Designing a small helical binder for a CheY-like domain

The chemical problem at this site is that greasy and charged groups lie side by side. An isoleucine and a tyrosine offer nonpolar surface among histidines, arginines and an aspartate, so a binder has to cover the former while finding partners for the latter. The target is a predicted diverged CheY domain-containing protein from Methyloversatilis. Everything said here about structures and binding comes from computation, with nothing measured.

Target sequence: MAILVVGGDHPNQFADSAREAGVDRLHHWSGRRAADHHQPLPRDLRGIVLLIDHVNHGMAARVRKLASANGLPVIYAARSRSQVRNALAQLAA

Starting binder, 90 residues: NAEEKKNKLFNLIFDAVEDIFEGKPPSDDEKNFKKVIKAAKNNYPELVSVLELLIEAGEDFDDDDDEENKFFLKRYKKLLKVIKKLRKKQ

Backbone model:
Amino acid sequence: MAILVVGGDHPNQFADSAREAGVDRLHHWSGRRAADHHQPLPRDLRGIVLLIDHVNHGMAARVRKLASANGLPVIYAARSRSQVRNALAQLAA
Amino acid sequence: NAEEKKNKLFNLIFDAVEDIFEGKPPSDDEKNFKKVIKAAKNNYPELVSVLELLIEAGEDFDDDDDEENKFFLKRYKKLLKVIKKLRKKQ
């Protein structure tokens, strides 16, 4: 299964948490300005973790719209390893 | 259970602010903010905490030419002022 993390600057910090949760692919979008991101959502996503303490709000709104259109859950977390681990576990369950 | 309630509170806030913003000039609408306040009446400390986090995050990305981020930041600040004002009247 795949999960997308939006926000934060450092995708590698969550690799161990993803492995522990049984996530096969962890995608990361930096949470920068929405006007600079034209990517479609990765396919086969189980859900999205949105890092609310480090994200451009235009980007957050766009991600939420895309998730709703694709029936994907969004879990909000801070950039801490423990909060992201818990969010990943919640989505993987 | 507290995590689920916090997640629902984030969604209520996001929904209220995003309903105003549609890529067109937004309209000011205290009515939408009052819906958030009513739904979160028993969660006032968490509502304040959520709004403070959103304001702090938006200020980290407050570039002069990023009108979308500025719009949301201004709305979160206004919502925080509204809930504090309404609480003092109760």

At the start, the binder's first helix lies against target Y76 and R64. Its third helix follows the target loop from I52 to H57, the next binder loop reaches target R33, and the fourth helix covers target H57 and A61. Substitution positions always refer to the binder.

The first candidate changes E to T at position 68, and predicted binding is essentially unchanged. The glutamate, in the fourth helix, rests on target G58, whereas the shorter threonine only grazes that area. Binder D65 loses its salt bridge to target R33 while binder D62 gains a backbone hydrogen bond to target R32, perhaps an even trade. The starting design remains the current lead.

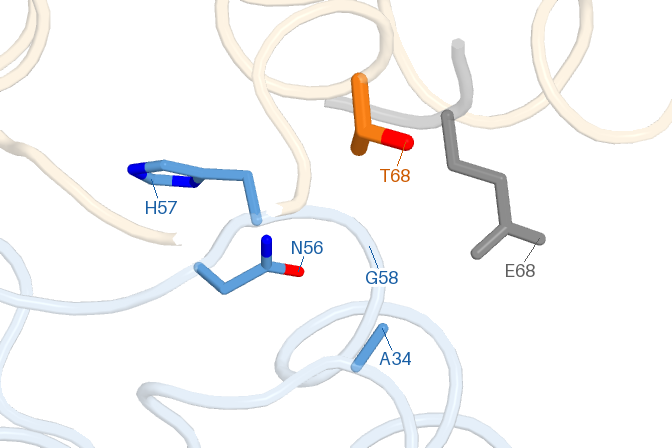
E to T at position 68 near target N56, H57 and G58, with the old side chain gray, the new one orange and target residues blue. The close-ups each come from a single predicted structure, whose polar contacts are dashed; the text follows the consensus of the predictions, so the two can differ.

With E to F at position 18, predicted binding is reduced. This first-helix glutamate packs on target A61 and R64 and forms a salt bridge with the arginine. Phenylalanine reaches target I52, A60, R64 and Y76 but cannot pair with the charge, and binder N7 and F10 lose contact with target Y76. The new packing apparently fails to repay these losses, and E18 stays.

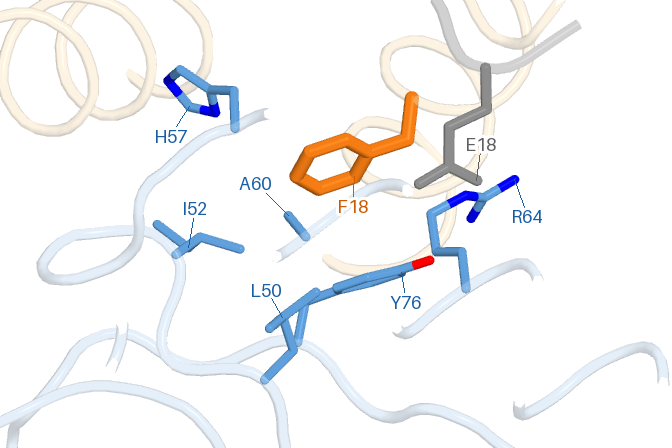
E to F at position 18 among target I52, A60, R64 and Y76, with the old binder laid onto the new pose.

Changing E to D at position 4 leaves predicted binding about the same. Near the start of the first helix, the glutamate only brushes target Q90 and the aspartate makes no lasting contact, so little seems at stake. The substitution is not kept.

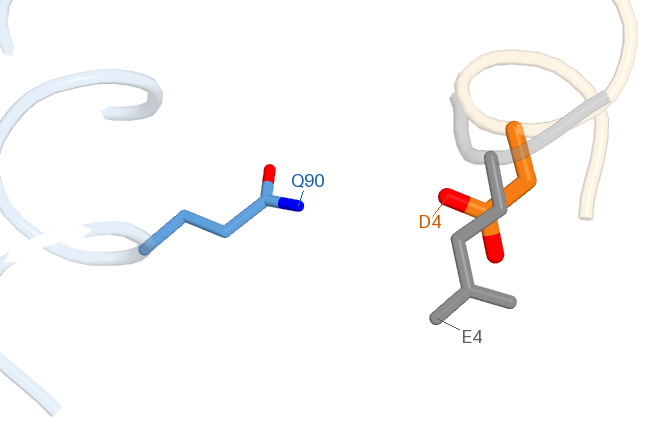
E to D at position 4, with target Q90.

Next comes F to L at position 14, and predicted binding is improved. Leucine packs from the first helix against target R64 and Y76, as the ring did, and binder L54 now reaches target I52. The smaller hydrophobic side chain may let its neighbours settle closer. This becomes the current lead.

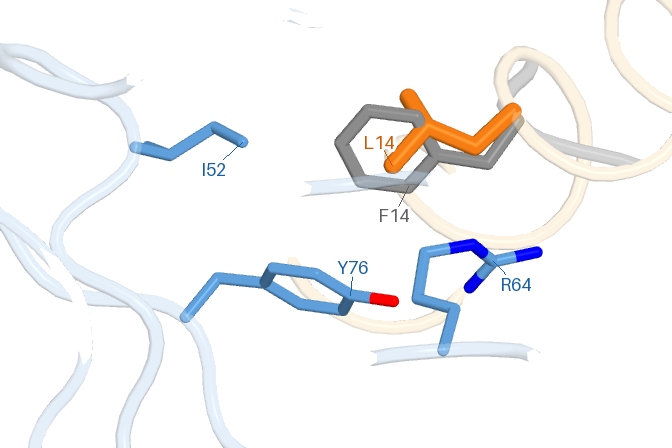
F to L at position 14 beside target I52, R64 and Y76.

Combining E to D at position 18 with D to Y at position 63 sharply reduces predicted binding. No reliable complex emerges. Aspartate keeps the charge but may be too short to reach target R64 as E18 does. Loop residue D63 had no persistent target contact, yet the tyrosine could also be responsible. Both are dropped.

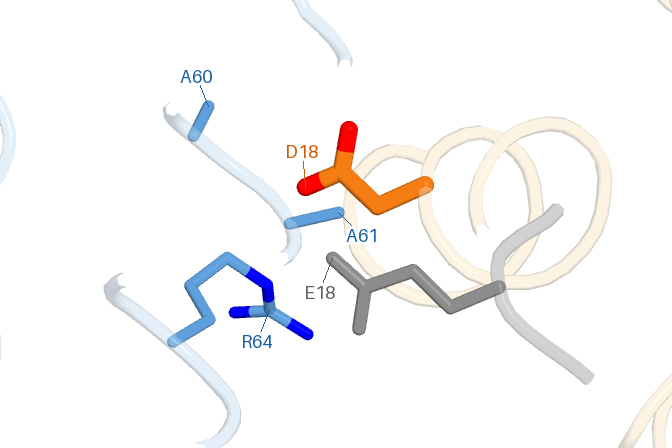
E to D at position 18 near target A60, A61 and R64, with the variant laid onto the earlier pose.

For F to A at position 61, predicted binding is greatly reduced. From the third helix, the ring spreads across target G31, H54, V55 and N56. Alanine holds none of these contacts, and the salt bridge from binder D65 to target R33 also goes. This loop surface appears to need a broad side chain, and F61 is retained.

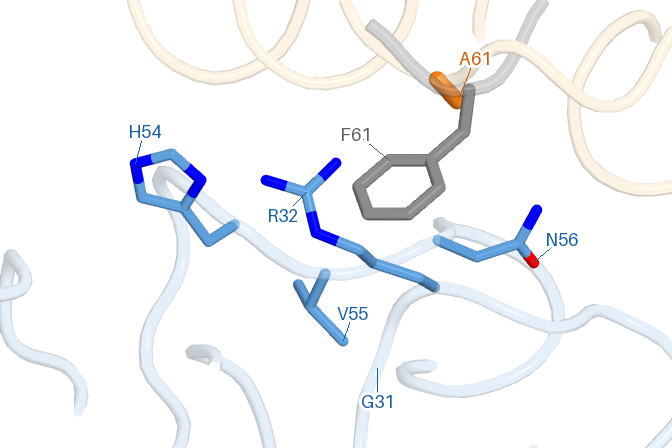
F to A at position 61 beside target G31, H54, V55 and N56.

Substituting F to M at position 72 also brings a large reduction in predicted binding. The fourth-helix phenylalanine packs on target H57 and A61. Methionine keeps only the histidine, and binder N69 stops packing on target N56. A flexible chain is probably a poor stand-in for a flat ring here, so the lead stands.

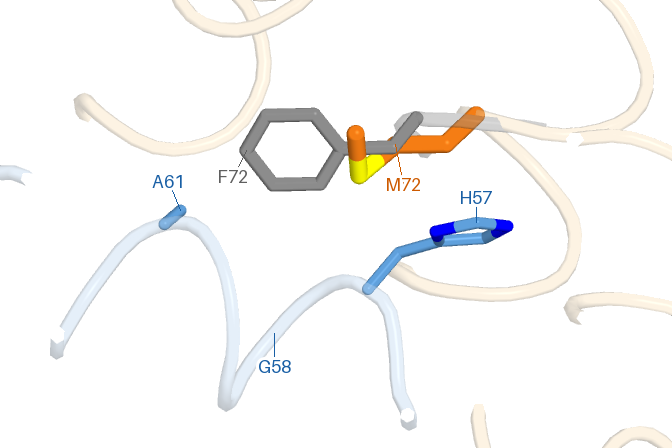
F to M at position 72 near target H57, G58 and A61.

The next candidate pairs D to P at position 60 with Y to E at position 76, and predicted binding is much reduced. The binder can no longer be placed with confidence. Binder D60 scarcely touched target D53, but proline could disrupt the third helix, while glutamate removes a fourth-helix ring that packed on target H57. Either might suffice, and neither is kept.

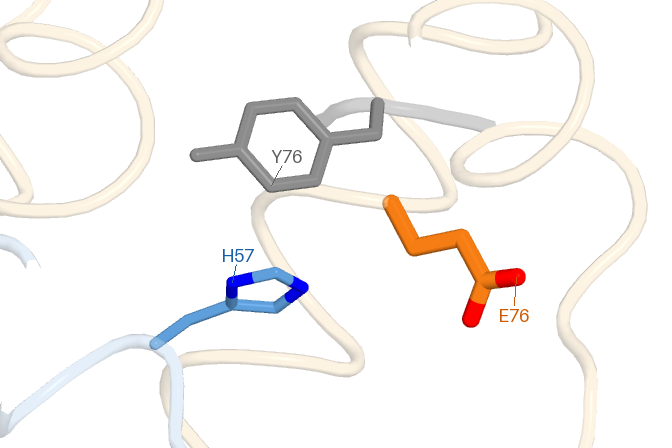
Y to E at position 76 beside target H57, with the variant laid onto the earlier pose.

Predicted binding is heavily reduced by E to K at position 18 together with A to V at position 57. The resulting arrangement is uncertain. Lysine would put a positive charge where glutamate paired with target R64, and valine adds bulk where the third-helix alanine sits against target D53. Their effects cannot be separated, and both are discarded.

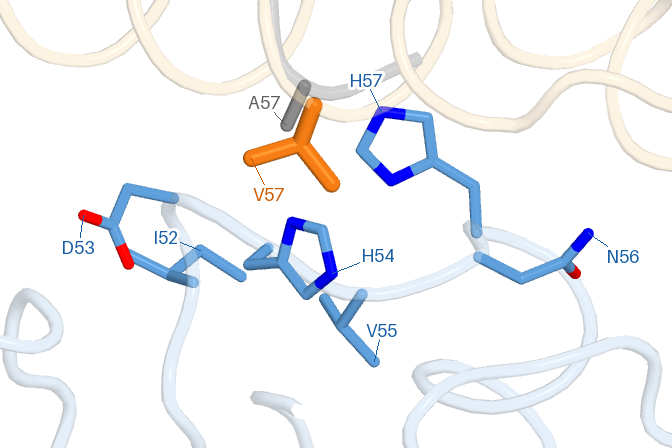
A to V at position 57 along target I52 to H57, with the variant laid onto the earlier pose.

When N to V at position 7 accompanies F to T at position 72, predicted binding is again greatly reduced. There is no trustworthy pose to inspect. Valine's side chain cannot replace the hydrogen bond from binder N7 to the backbone of target Y76, and threonine lacks the ring that covered target H57 and A61. The latter fits the methionine result, though the asparagine's share is unknown. The lead is unchanged.

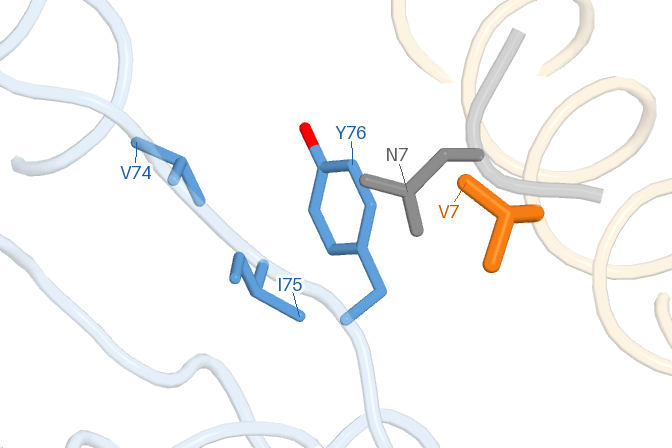
N to V at position 7 near target V74, I75 and Y76.

With D to Q at position 15 and D to K at position 60, predicted binding is improved. In the first helix, glutamine exchanges a salt bridge with target R64 for a hydrogen bond. Lysine, replacing an acid that barely met the acidic target D53, hydrogen bonds to that residue's backbone and to target H54, on which it also packs. Binder E68 picks up contact with target G58 as well. The lysine is an attractive explanation, but neither substitution is tested alone. Both enter the current lead.

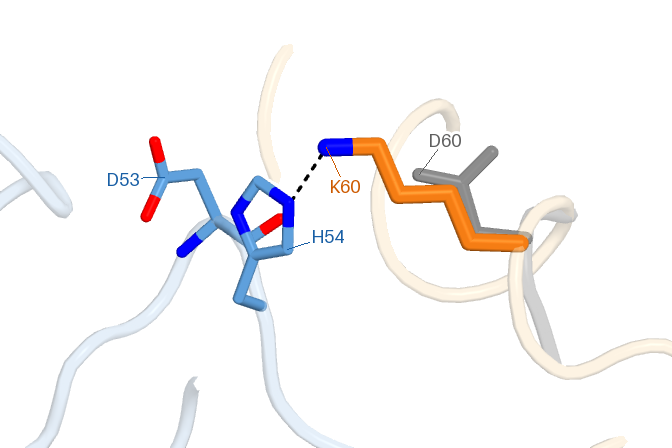
D to K at position 60 beside target D53 and H54.

Making L to I at position 53 along with A to S at position 57 reduces predicted binding. Both lie in the third helix. Isoleucine keeps leucine's packing on target I52 and D53, and serine adds hydrogen bonds to the backbone of target I52 and V55. Contacts shift in the first helix, however, where binder N7 leaves target Y76 and binder N11 loses its bond to target R64. The pair is not adopted.

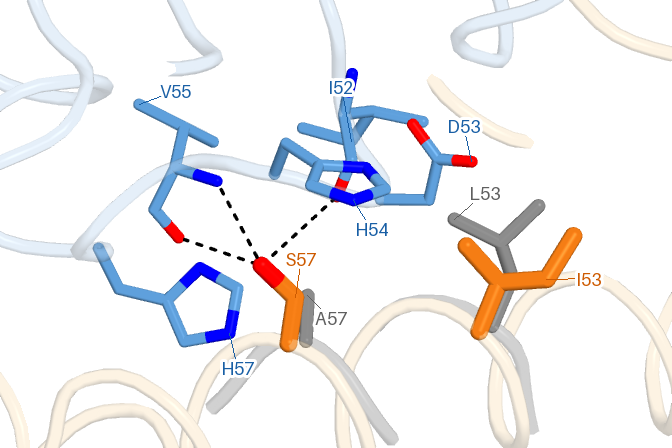
A to S at position 57 and L to I at position 53, with target I52 to V55 and H57.

After Y to F at position 76, predicted binding is severely reduced. The ring still packs on target H57, but binder N11 loses hold of the target's own Y76, and binder L53 no longer packs on target D53. The local contacts do not explain so large an effect; the hydroxyl may help position the helices. The tyrosine stays.

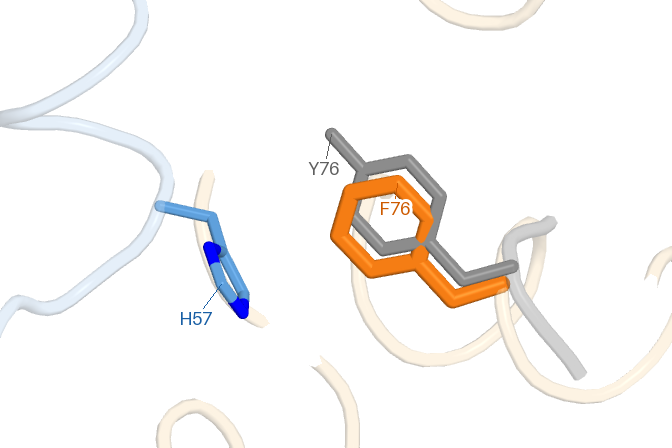
Y to F at position 76 beside target H57.

A candidate with V to A at position 48 shows greatly reduced predicted binding. No dependable complex is obtained, although this third-helix valine has no steady contact with the target. It may support the binder's own fold, and it is retained.

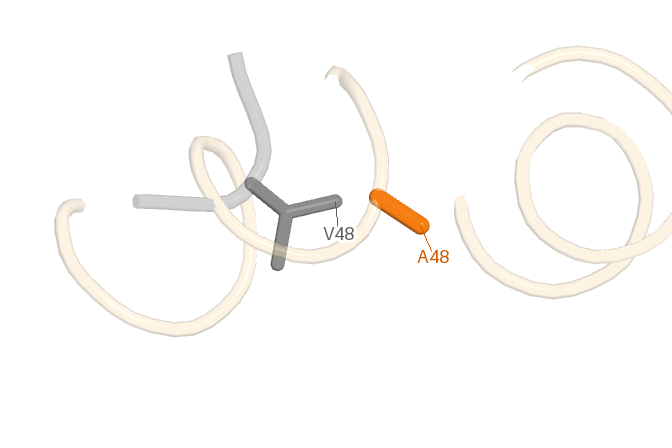
V to A at position 48, with the variant laid onto the earlier pose and no target residue close enough to draw.

On its own, L to I at position 53 improves predicted binding. Both isomers pack on target I52 and D53, and binder E68 loses its contact with target G58, so the contacts give no clear reason. Branching nearer the backbone may simply fit better. The result points to serine 57 as the liability in the earlier pair, despite its hydrogen bonds. I53 joins the current lead.

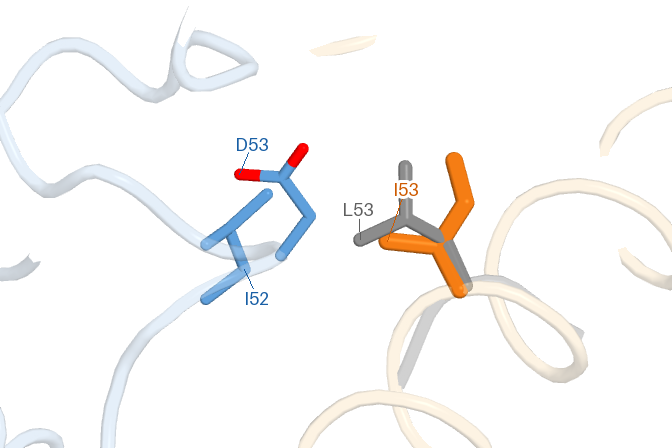
L to I at position 53 beside target I52 and D53.

One residue along, L to V at position 54 strongly reduces predicted binding. Valine preserves the packing and backbone hydrogen bond with target H57 but no longer reaches target I52. Binder I53 also loses that isoleucine, and binder E22 loses a salt bridge to target K65. Leucine's length seems necessary to span the patch, so L54 stays.

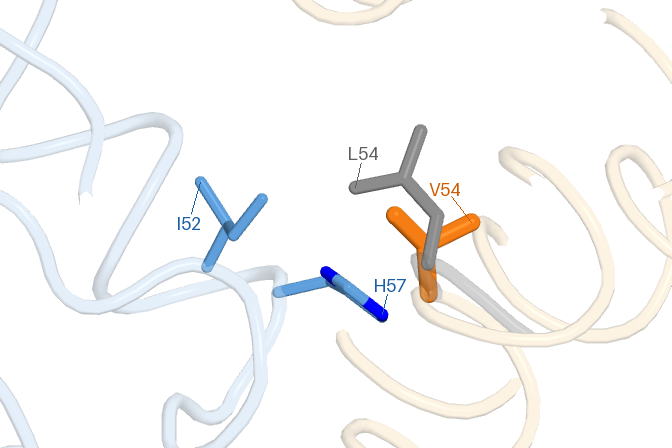
L to V at position 54 with target I52 and H57.

The best design therefore carries L14, Q15, I53 and K60. Its interface is modelled confidently, and its predicted binding is greatly improved over the start.

Final sequence: NAEEKKNKLFNLILQAVEDIFEGKPPSDDEKNFKKVIKAAKNNYPELVSVLEILIEAGEKFDDDDDEENKFFLKRYKKLLKVIKKLRKKQ

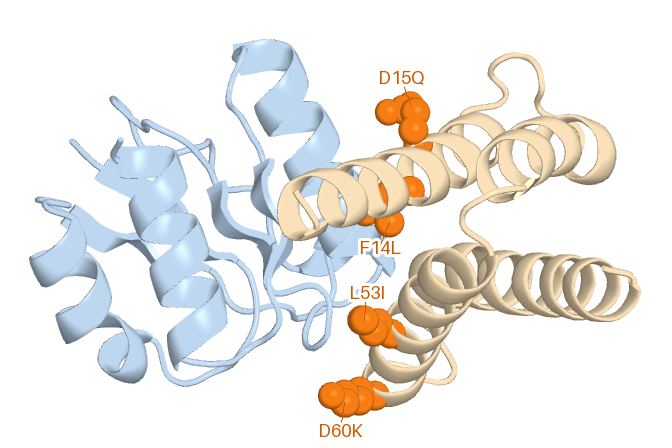
The final complex, with the target pale blue, the binder pale orange and side chains that differ from the start as orange spheres.

For this target, the predictions favor phenylalanine at binder position 61 over the loop around target H54, and phenylalanine at 72 and tyrosine at 76 against target H57. They favor aliphatic side chains of particular shapes: leucine at 14 against target R64 and Y76, isoleucine at 53 and leucine at 54 against target I52, and a small alanine at 57. The preferred polar set is glutamate at 18 for target R64, with glutamine at 15 and lysine at 60 supported as a pair. Binder N7, F10 and N11 meet target Y76, and D65, D66 and N69 meet the target's loops, though none is tested alone. Positions 4 and 68 tolerate the changes tried. The predictions argue against replacing the rings at 61, 72 and 76, shortening L54 or V48, giving up E18, or adding a hydroxyl at 57 for the sake of extra hydrogen bonds.